Interviewer: The target is a DUF1871 domain-containing protein, with this sequence: MGTYEKMIEVVKNWDPFQMGPEFYETEASDVVNVISVFDDPKYIAKKIQHIYFMSFEEVPALEKCEKLAVELLVIKEGGSCSL

The starting minibinder is: SLDRERLLAEIRARRTVMRSIYDAVLANAERFSPDLDSPENEAVGEELLRELLPGFSPEEKAAAESMVERGLKLAVDEEGAIIFQVGGIVVRFN

In silico complex, binder last:
């Protein structure tokens, strides 16, 4: 499984609204794209809130978004060459 | 299940409407003040939504009407950031 697919799976299973991973296909893609461009977890966390607000009119807690950003950045930095 | 498919369709419709409204506000940023409660901002928002509605599907029209009923408010602050309020949640984009 490549780095991109690993990150997509992590975001889908993060499931901040307890709906199941199938509800977050678009959001997972958008989050991974933000990770590919930016490296600041606090900035990425705000972008994650924006992505989920645009889709669900709700935002996950900022601290949870920052933890997700850090997890994804670790995967990106230690990850596969396939991306 | 049919319930999951219906919910996904509603989420997609809502997402499309939100993106369309956001883009319309961005394109008209100079017409908005920082005050979310401004009657002038409300009037501009109503005009923009009226222009968008014909392009929406029935599901998207329902989503837009729901957002208005839930207190959709729009502003642009002095730094050019778009401020969006729906359902009591306020987000500043910039």
């Amino acid at each position: 499984m490549g780095t991109y697919e690993k990150m997509i799976e992590v975001v889908k299973n993060w499931d901040p609204f307890q709906m199941g991973p199938e509800f977050y296909e678009t959001e997972a893609s958008d989050v991974v794209n933000v990770i590919s461009v930016f490296d600041d977890p606090k900035y990425i966390a705000k972008k994650i809130q924006h992505i989920y607000f645009m889709s669900f009119e709700e935002v996950p807690a900022l601290e949870k978004c920052e933890k997700l950003a850090v997890e994804l950045l670790v995967i990106k930095e230690g990850g596969s060459c396939s991306l | 299940s049919l319930d999951r498919e219906r919910l996904l369709a509603e989420i997609r419709a809502r997402r499309t409407v939100m993106r369309s409204i956001y883009d319309a506000v961005l394109a008209n940023a100079e017409r908005f003040s920082p005050d979310l409660d401004s009657p002038e901002n409300e009037a501009v928002g109503e005009e923009l939504l009226r222009e968008l509605l014909p392009g929406f599907s029935p599901e998207e029209k329902a989503a837009a009407e729901s957002m208005v009923e839930r207190g959709l408010k729009l502003a642009v602050d002095e730094e050019g950031a778009i401020i969006f309020q729906v359902g009591g949640i306020v987000v500043r984009f910039n």

Designer: All structures and binding outcomes here are computational predictions, and none comes from an assay.

Interviewer: The first trial is R15F, in the binder's first helix. Arg15 lies against the target's Thr26, hydrogen-bonds to Ser55 and forms a salt bridge with Glu27. What does phenylalanine do?

Designer: Computed binding goes down sharply, and the variant has no reliable bound position. An aromatic ring probably suits this polar patch poorly, lacking arginine's charge and flexible reach. The starting design remains the parent, the one we edit and compare against.

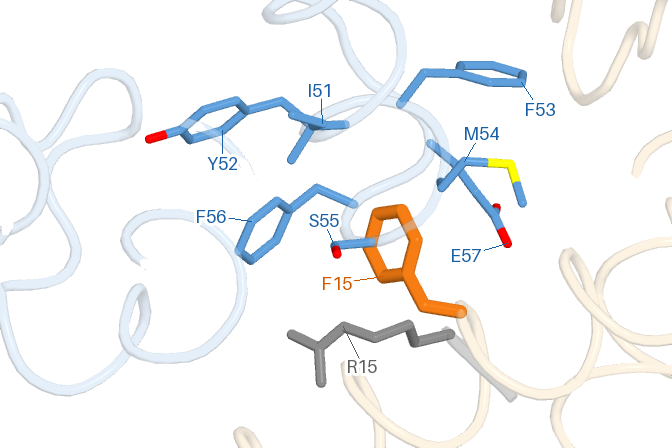
R15F laid onto the parent's pose near target residues Ile51 to Glu57, with the old side chain gray, the new one orange and the target's residues blue. Each close-up shows one of several predicted models, with close polar atoms joined by dashes; the discussion ignores those that don't recur across predictions.

Interviewer: In the binder's third helix, Arg70 makes a salt bridge with the target's Glu57. How does R70W fare?

Designer: It ranks far worse and is dropped. The complex is too uncertain to read contacts from, but tryptophan cannot balance a carboxylate's charge, and its bulk may be hard to accommodate.

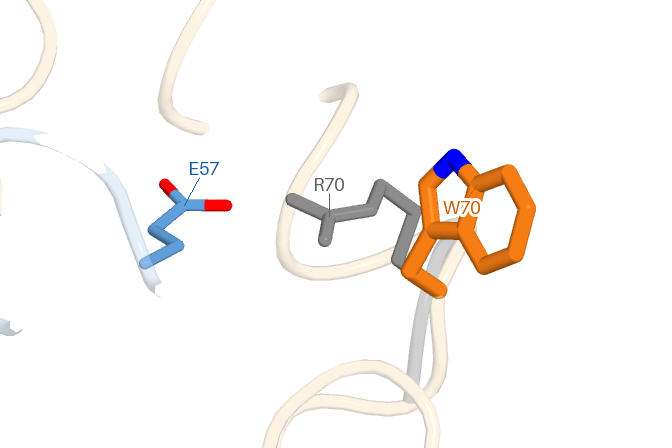
R70W laid onto the parent's pose, beside the target's Glu57.

Interviewer: R15V puts a small, branched side chain where arginine meets the target's Thr26, Glu27 and Ser55. What happens?

Designer: This is expected to be a much weaker binder, with no dependable placement on the target, so Arg15 stays. Both a large and a small hydrophobic replacement fare badly, suggesting that the site favors a long, polar side chain.

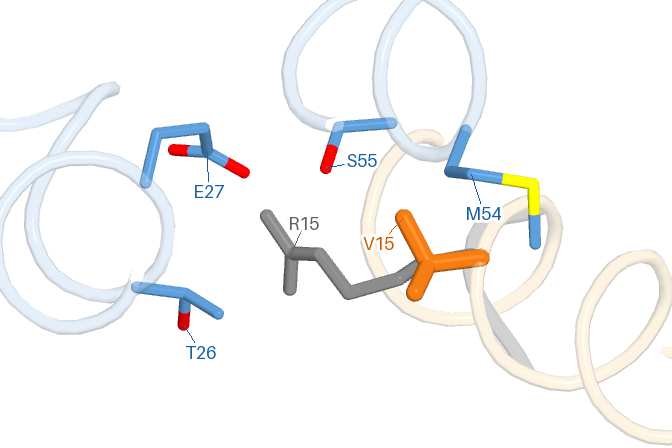
R15V laid onto the parent's pose, with the target's Thr26, Glu27, Met54 and Ser55.

Interviewer: What about L8K, A9E and V91I together? In the first helix, Leu8 touches the target's Phe23 and Ala9 has no steady partner. Val91, in the binder's third strand, rests on the target's Phe53.

Designer: Computed binding is about the same, and the parent stays. Lys8 keeps the target's Phe23 and adds Glu22, Glu9 finds no lasting contact, and Ile91 reaches the target's Val59 as well as Phe53. The binder's Arg4 stops packing against Glu22, so gains and losses may offset each other.

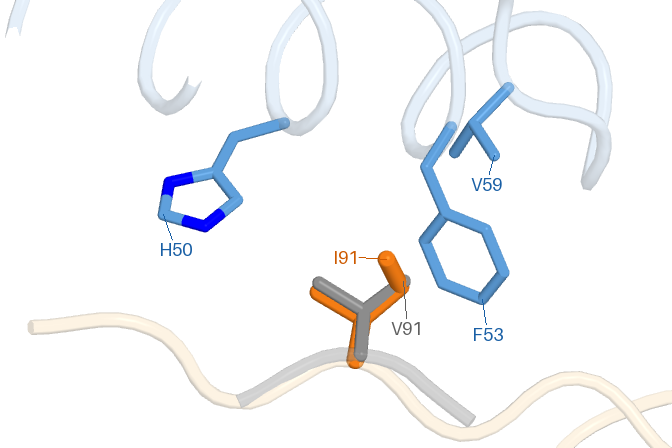
V91I with the target's His50, Phe53 and Val59.

Interviewer: And L8I alone, reshaping the leucine that meets the target's Phe23?

Designer: It ranks level with the parent and is not kept. Ile8 touches the target's Glu22 and Phe23, and the binder's Arg12 gains a hydrogen bond to the target's Thr26. Meanwhile, Arg15 loses its salt bridge and hydrogen bond. Arg12 may compensate, or those bonds may be only part of what Arg15 contributes.

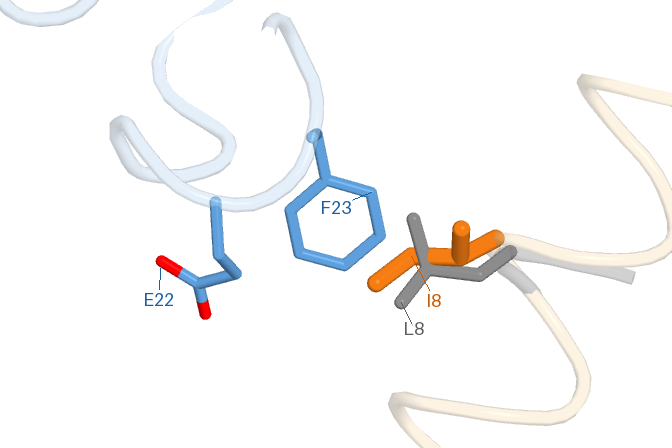
L8I beside the target's Glu22 and Phe23.

Interviewer: L8W, R14L and M18I all change the first helix. Leu8 contacts the target's Phe23, Arg14 forms a salt bridge with its Glu57, and Met18 lies against its Phe53 and Met54. What is the result?

Designer: The modelled interaction gets much weaker, and the edits are discarded. No trustworthy arrangement emerges. Tryptophan's bulk, the lost charge or isoleucine's shorter reach could each matter, and this trial cannot separate them.

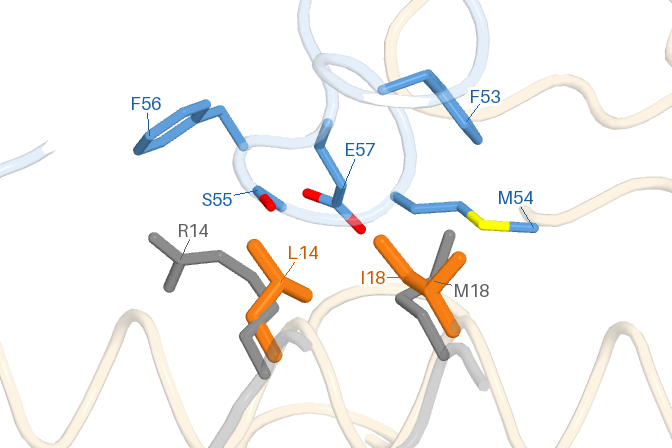
R14L and M18I with target residues Phe53 to Glu57.

Interviewer: Ile89, in the binder's third strand, touches the target's Phe53 and Glu58. How does I89T compare?

Designer: It ranks better and becomes the parent. Thr89 keeps Phe53 and lets go of Glu58. The binder's Met18 and Val86 now meet the target's Glu57, while Met67 loses that contact. A smaller side chain may let its neighbors settle more favorably against this acidic loop.

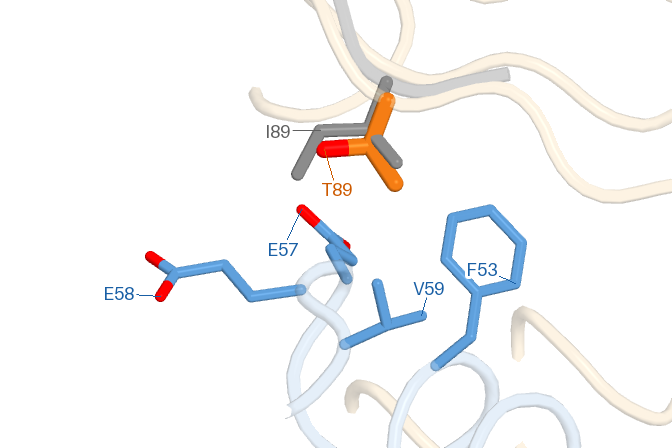
I89T with the target's Phe53, Glu57, Glu58 and Val59.

Interviewer: L7R puts a charge in the first helix, where leucine lies against the target's Met19 and Phe23. Does that matter?

Designer: Computed binding hardly moves, so the parent is unchanged. Arg7 loses Met19 but still touches Phe23, perhaps because its hydrocarbon stem can stand in for leucine.

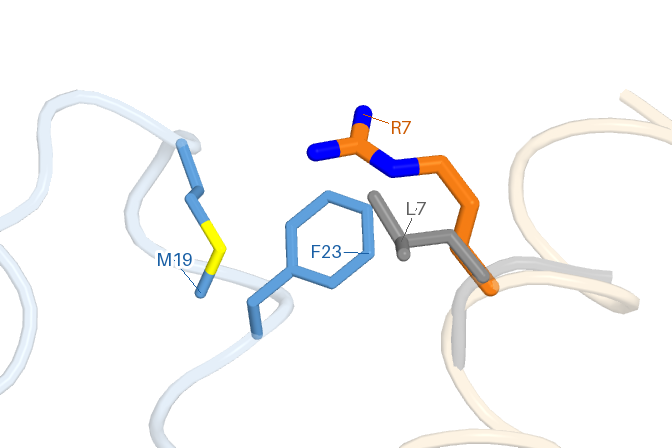
L7R beside the target's Met19 and Phe23.

Interviewer: One helical turn along, Ile11 contacts the target's Phe23 and Phe56. What comes of I11T?

Designer: The ranking is about the same, and Ile11 stays. Threonine retains only Phe56. Among other shifts, the binder's Arg4 trades its packing on the target's Glu22 and Phe23 for a hydrogen bond to the backbone of Met19. This end of the helix seems able to adjust.

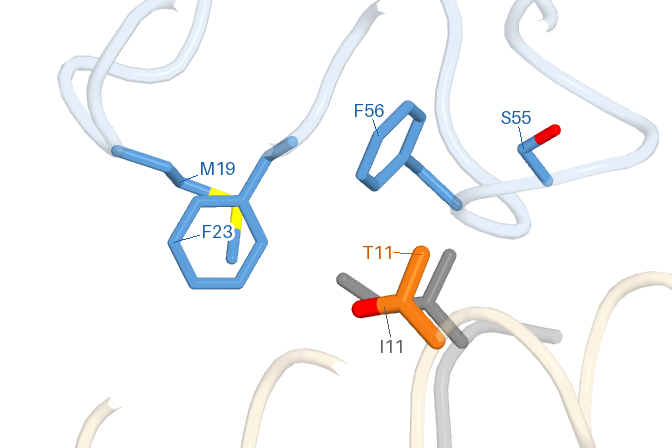
I11T with the target's Met19, Phe23, Ser55 and Phe56.

Interviewer: In the binder's second strand, Phe84 rests against the target's Phe53. What does F84M do?

Designer: The modelled interaction is about as strong as before, so the parent stands. Met84 still meets Phe53, suggesting that a flexible hydrophobic chain can replace the ring. At the target's Glu57, the binder's Met67 regains packing while Arg14 loses it.

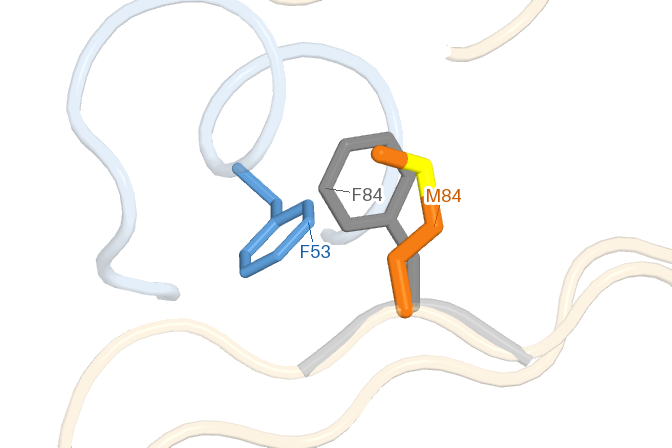
F84M beside the target's Phe53.

Interviewer: Now L7R and F84M come together with G88D. Leu7 touches the target's Met19 and Phe23, Phe84 touches its Phe53, and Gly88 sits in a binder loop with no steady target contact. How does the combination rank?

Designer: It ranks better, and all three edits enter the parent. Arg7 holds Phe23, Met84 holds Phe53, and Asp88 has no stable partner on the target. The binder's Met67 returns to the target's Glu57, while Arg14 loses its salt bridge there. These contacts do not explain the gain. L7R and F84M are each neutral alone, so the cause could be Asp88 or the combination.

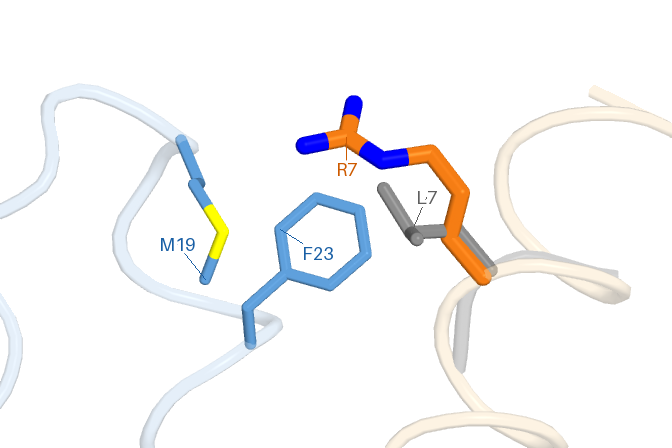
L7R with the target's Met19 and Phe23.

Interviewer: In this parent, Val91 sits against the target's His50 and Phe53. What follows from V91Q?

Designer: Computed binding goes down steeply, and valine stays. Gln91 leaves both partners for the target's Val59, and the binder's Arg19 and Phe93 lose the target's Met54. A longer, polar side chain probably fits this hydrophobic cluster badly and disturbs the surrounding packing.

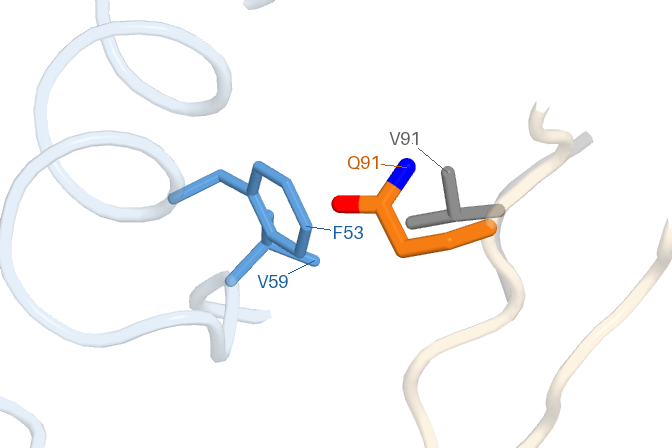
V91Q with the target's Phe53 and Val59, the old binder laid onto the new pose.

Interviewer: L8I comes up again on the current parent, where Leu8 still touches the target's Phe23. What is the prediction?

Designer: Again there is no real change, and leucine is retained. Ile8 adds the target's Glu22, and the binder's Arg14 recovers its salt bridge, while Arg19 loses the target's Met54. Either hydrophobic shape appears adequate beside Phe23.

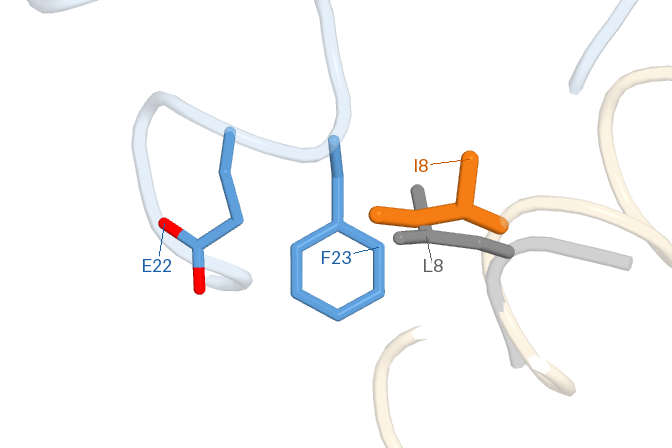
L8I with the target's Glu22 and Phe23.

Interviewer: Thr89 currently contacts the target's Phe53 and Val59. What if T89V swaps its hydroxyl for a methyl group?

Designer: The two rank about equally, so threonine remains. Val89 keeps both partners and adds the target's Glu58. Since valine matches threonine, the earlier advantage over isoleucine more likely reflects size than the hydroxyl.

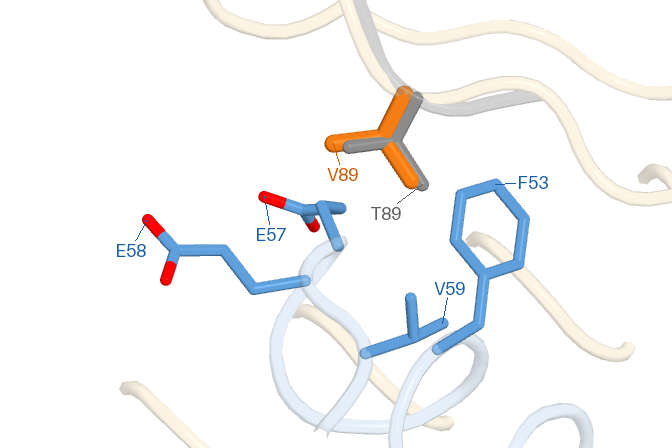
T89V with the target's Phe53, Glu57, Glu58 and Val59.

Interviewer: V91A shortens the side chain facing the target's His50 and Phe53. How does that turn out?

Designer: The variant is expected to be a weaker binder and is set aside. Ala91 keeps Phe53 but no longer reaches His50. Alanine probably underfills a space that suits valine, though it is less disruptive than polar glutamine.

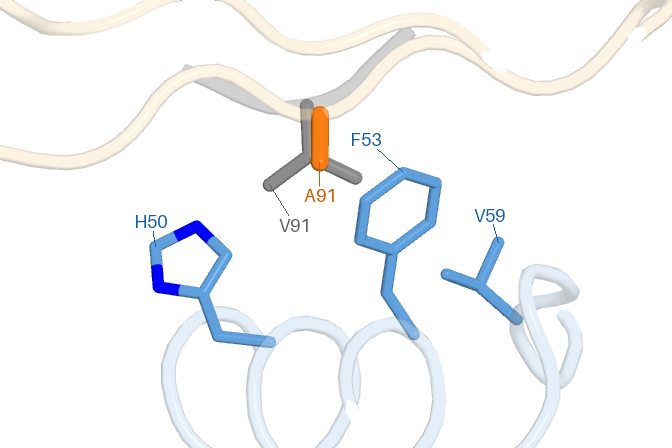
V91A with the target's His50, Phe53 and Val59.

Interviewer: In the first helix, Arg14 now only grazes the target's Met54, Ser55, Phe56 and Glu57. What is the effect of R14G?

Designer: The modelled interaction gets stronger, making this the parent. Gly14 has only marginal contact with Met54 and Glu57, while the binder's Arg15 regains packing against Ser55. Removing a bulky, little-used side chain may let the helix settle, despite glycine's usual cost to helix stability. That is tentative, because the same Arg15 contact also returns in variants that rank no better.

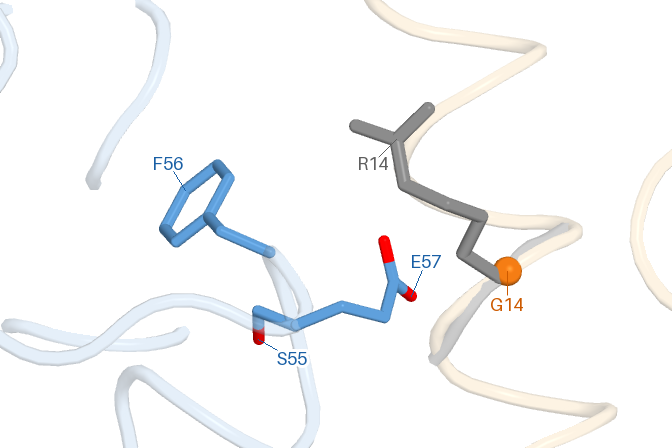
R14G with the target's Ser55, Phe56 and Glu57.

Interviewer: What about R7W, M18V and M84F together? Arg7 touches the target's Phe23, Met18 spans its Phe53, Met54 and Glu57, and Met84 also meets Phe53.

Designer: The variant ranks far worse, and the parent stays. Trp7 and Phe84 keep their partners, but Val18 loses Phe53 while retaining Met54 and Glu57. Shorter reach at position 18 is a plausible cause, though no trial isolates it.

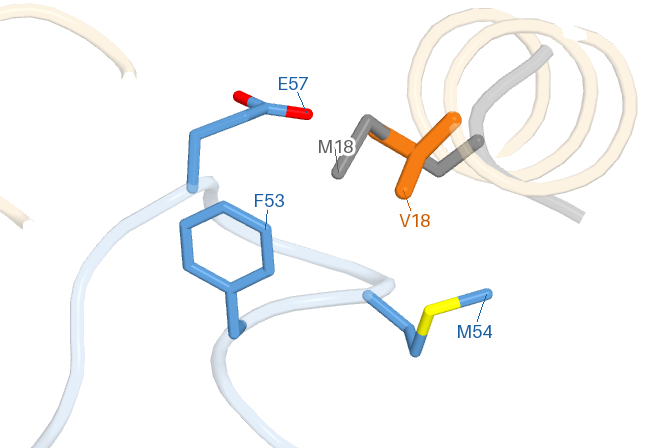
M18V with the target's Phe53, Met54 and Glu57.

Interviewer: Which design ranks best overall?

Designer: The one carrying L7R, R14G, F84M, G88D and I89T. It ranks far better than the start, and its interface is predicted with confidence. Its sequence is: SLDRERRLAEIRAGRTVMRSIYDAVLANAERFSPDLDSPENEAVGEELLRELLPGFSPEEKAAAESMVERGLKLAVDEEGAIIMQVGDTVVRFN

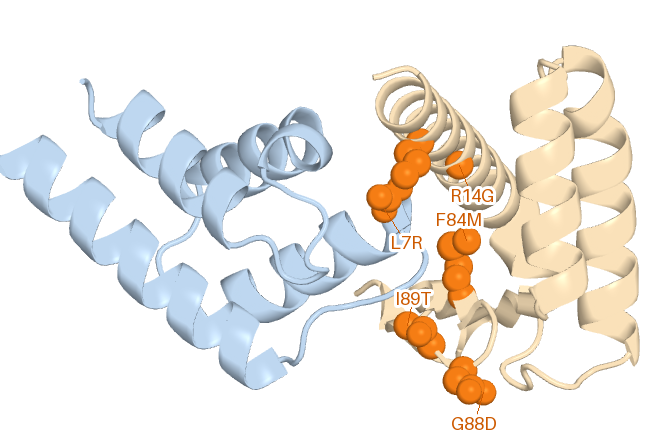
The whole final complex, with the target pale blue, the binder pale orange and the side chains that differ from the start as orange spheres.

Interviewer: So what does this target want from a binder?

Designer: The predictions favor hydrophobic cover over the target's His50, Phe53 and Met54, supplied by the binder's Met18, Met84, Val86, Val91 and Phe93, alongside a backbone hydrogen bond between the binder's Arg92 and His50. Position 91 suits a branched hydrophobic residue, and position 89 a compact one such as threonine or valine.

They also favor arginines at binder positions 15 and 70, facing the target's Glu27 and Glu57, whereas glycine ranks better at 14 once that arginine has drifted from its partner. Binder positions 4, 7, 8 and 11 cover the target's Phe23, and the last three tolerate some variation.

The predictions argue against hydrophobic replacements for Arg15, tryptophan at 70, and a tiny or polar residue at 91. Shorter, branched replacements for Met18 also deserve caution, although that evidence comes only from combined edits.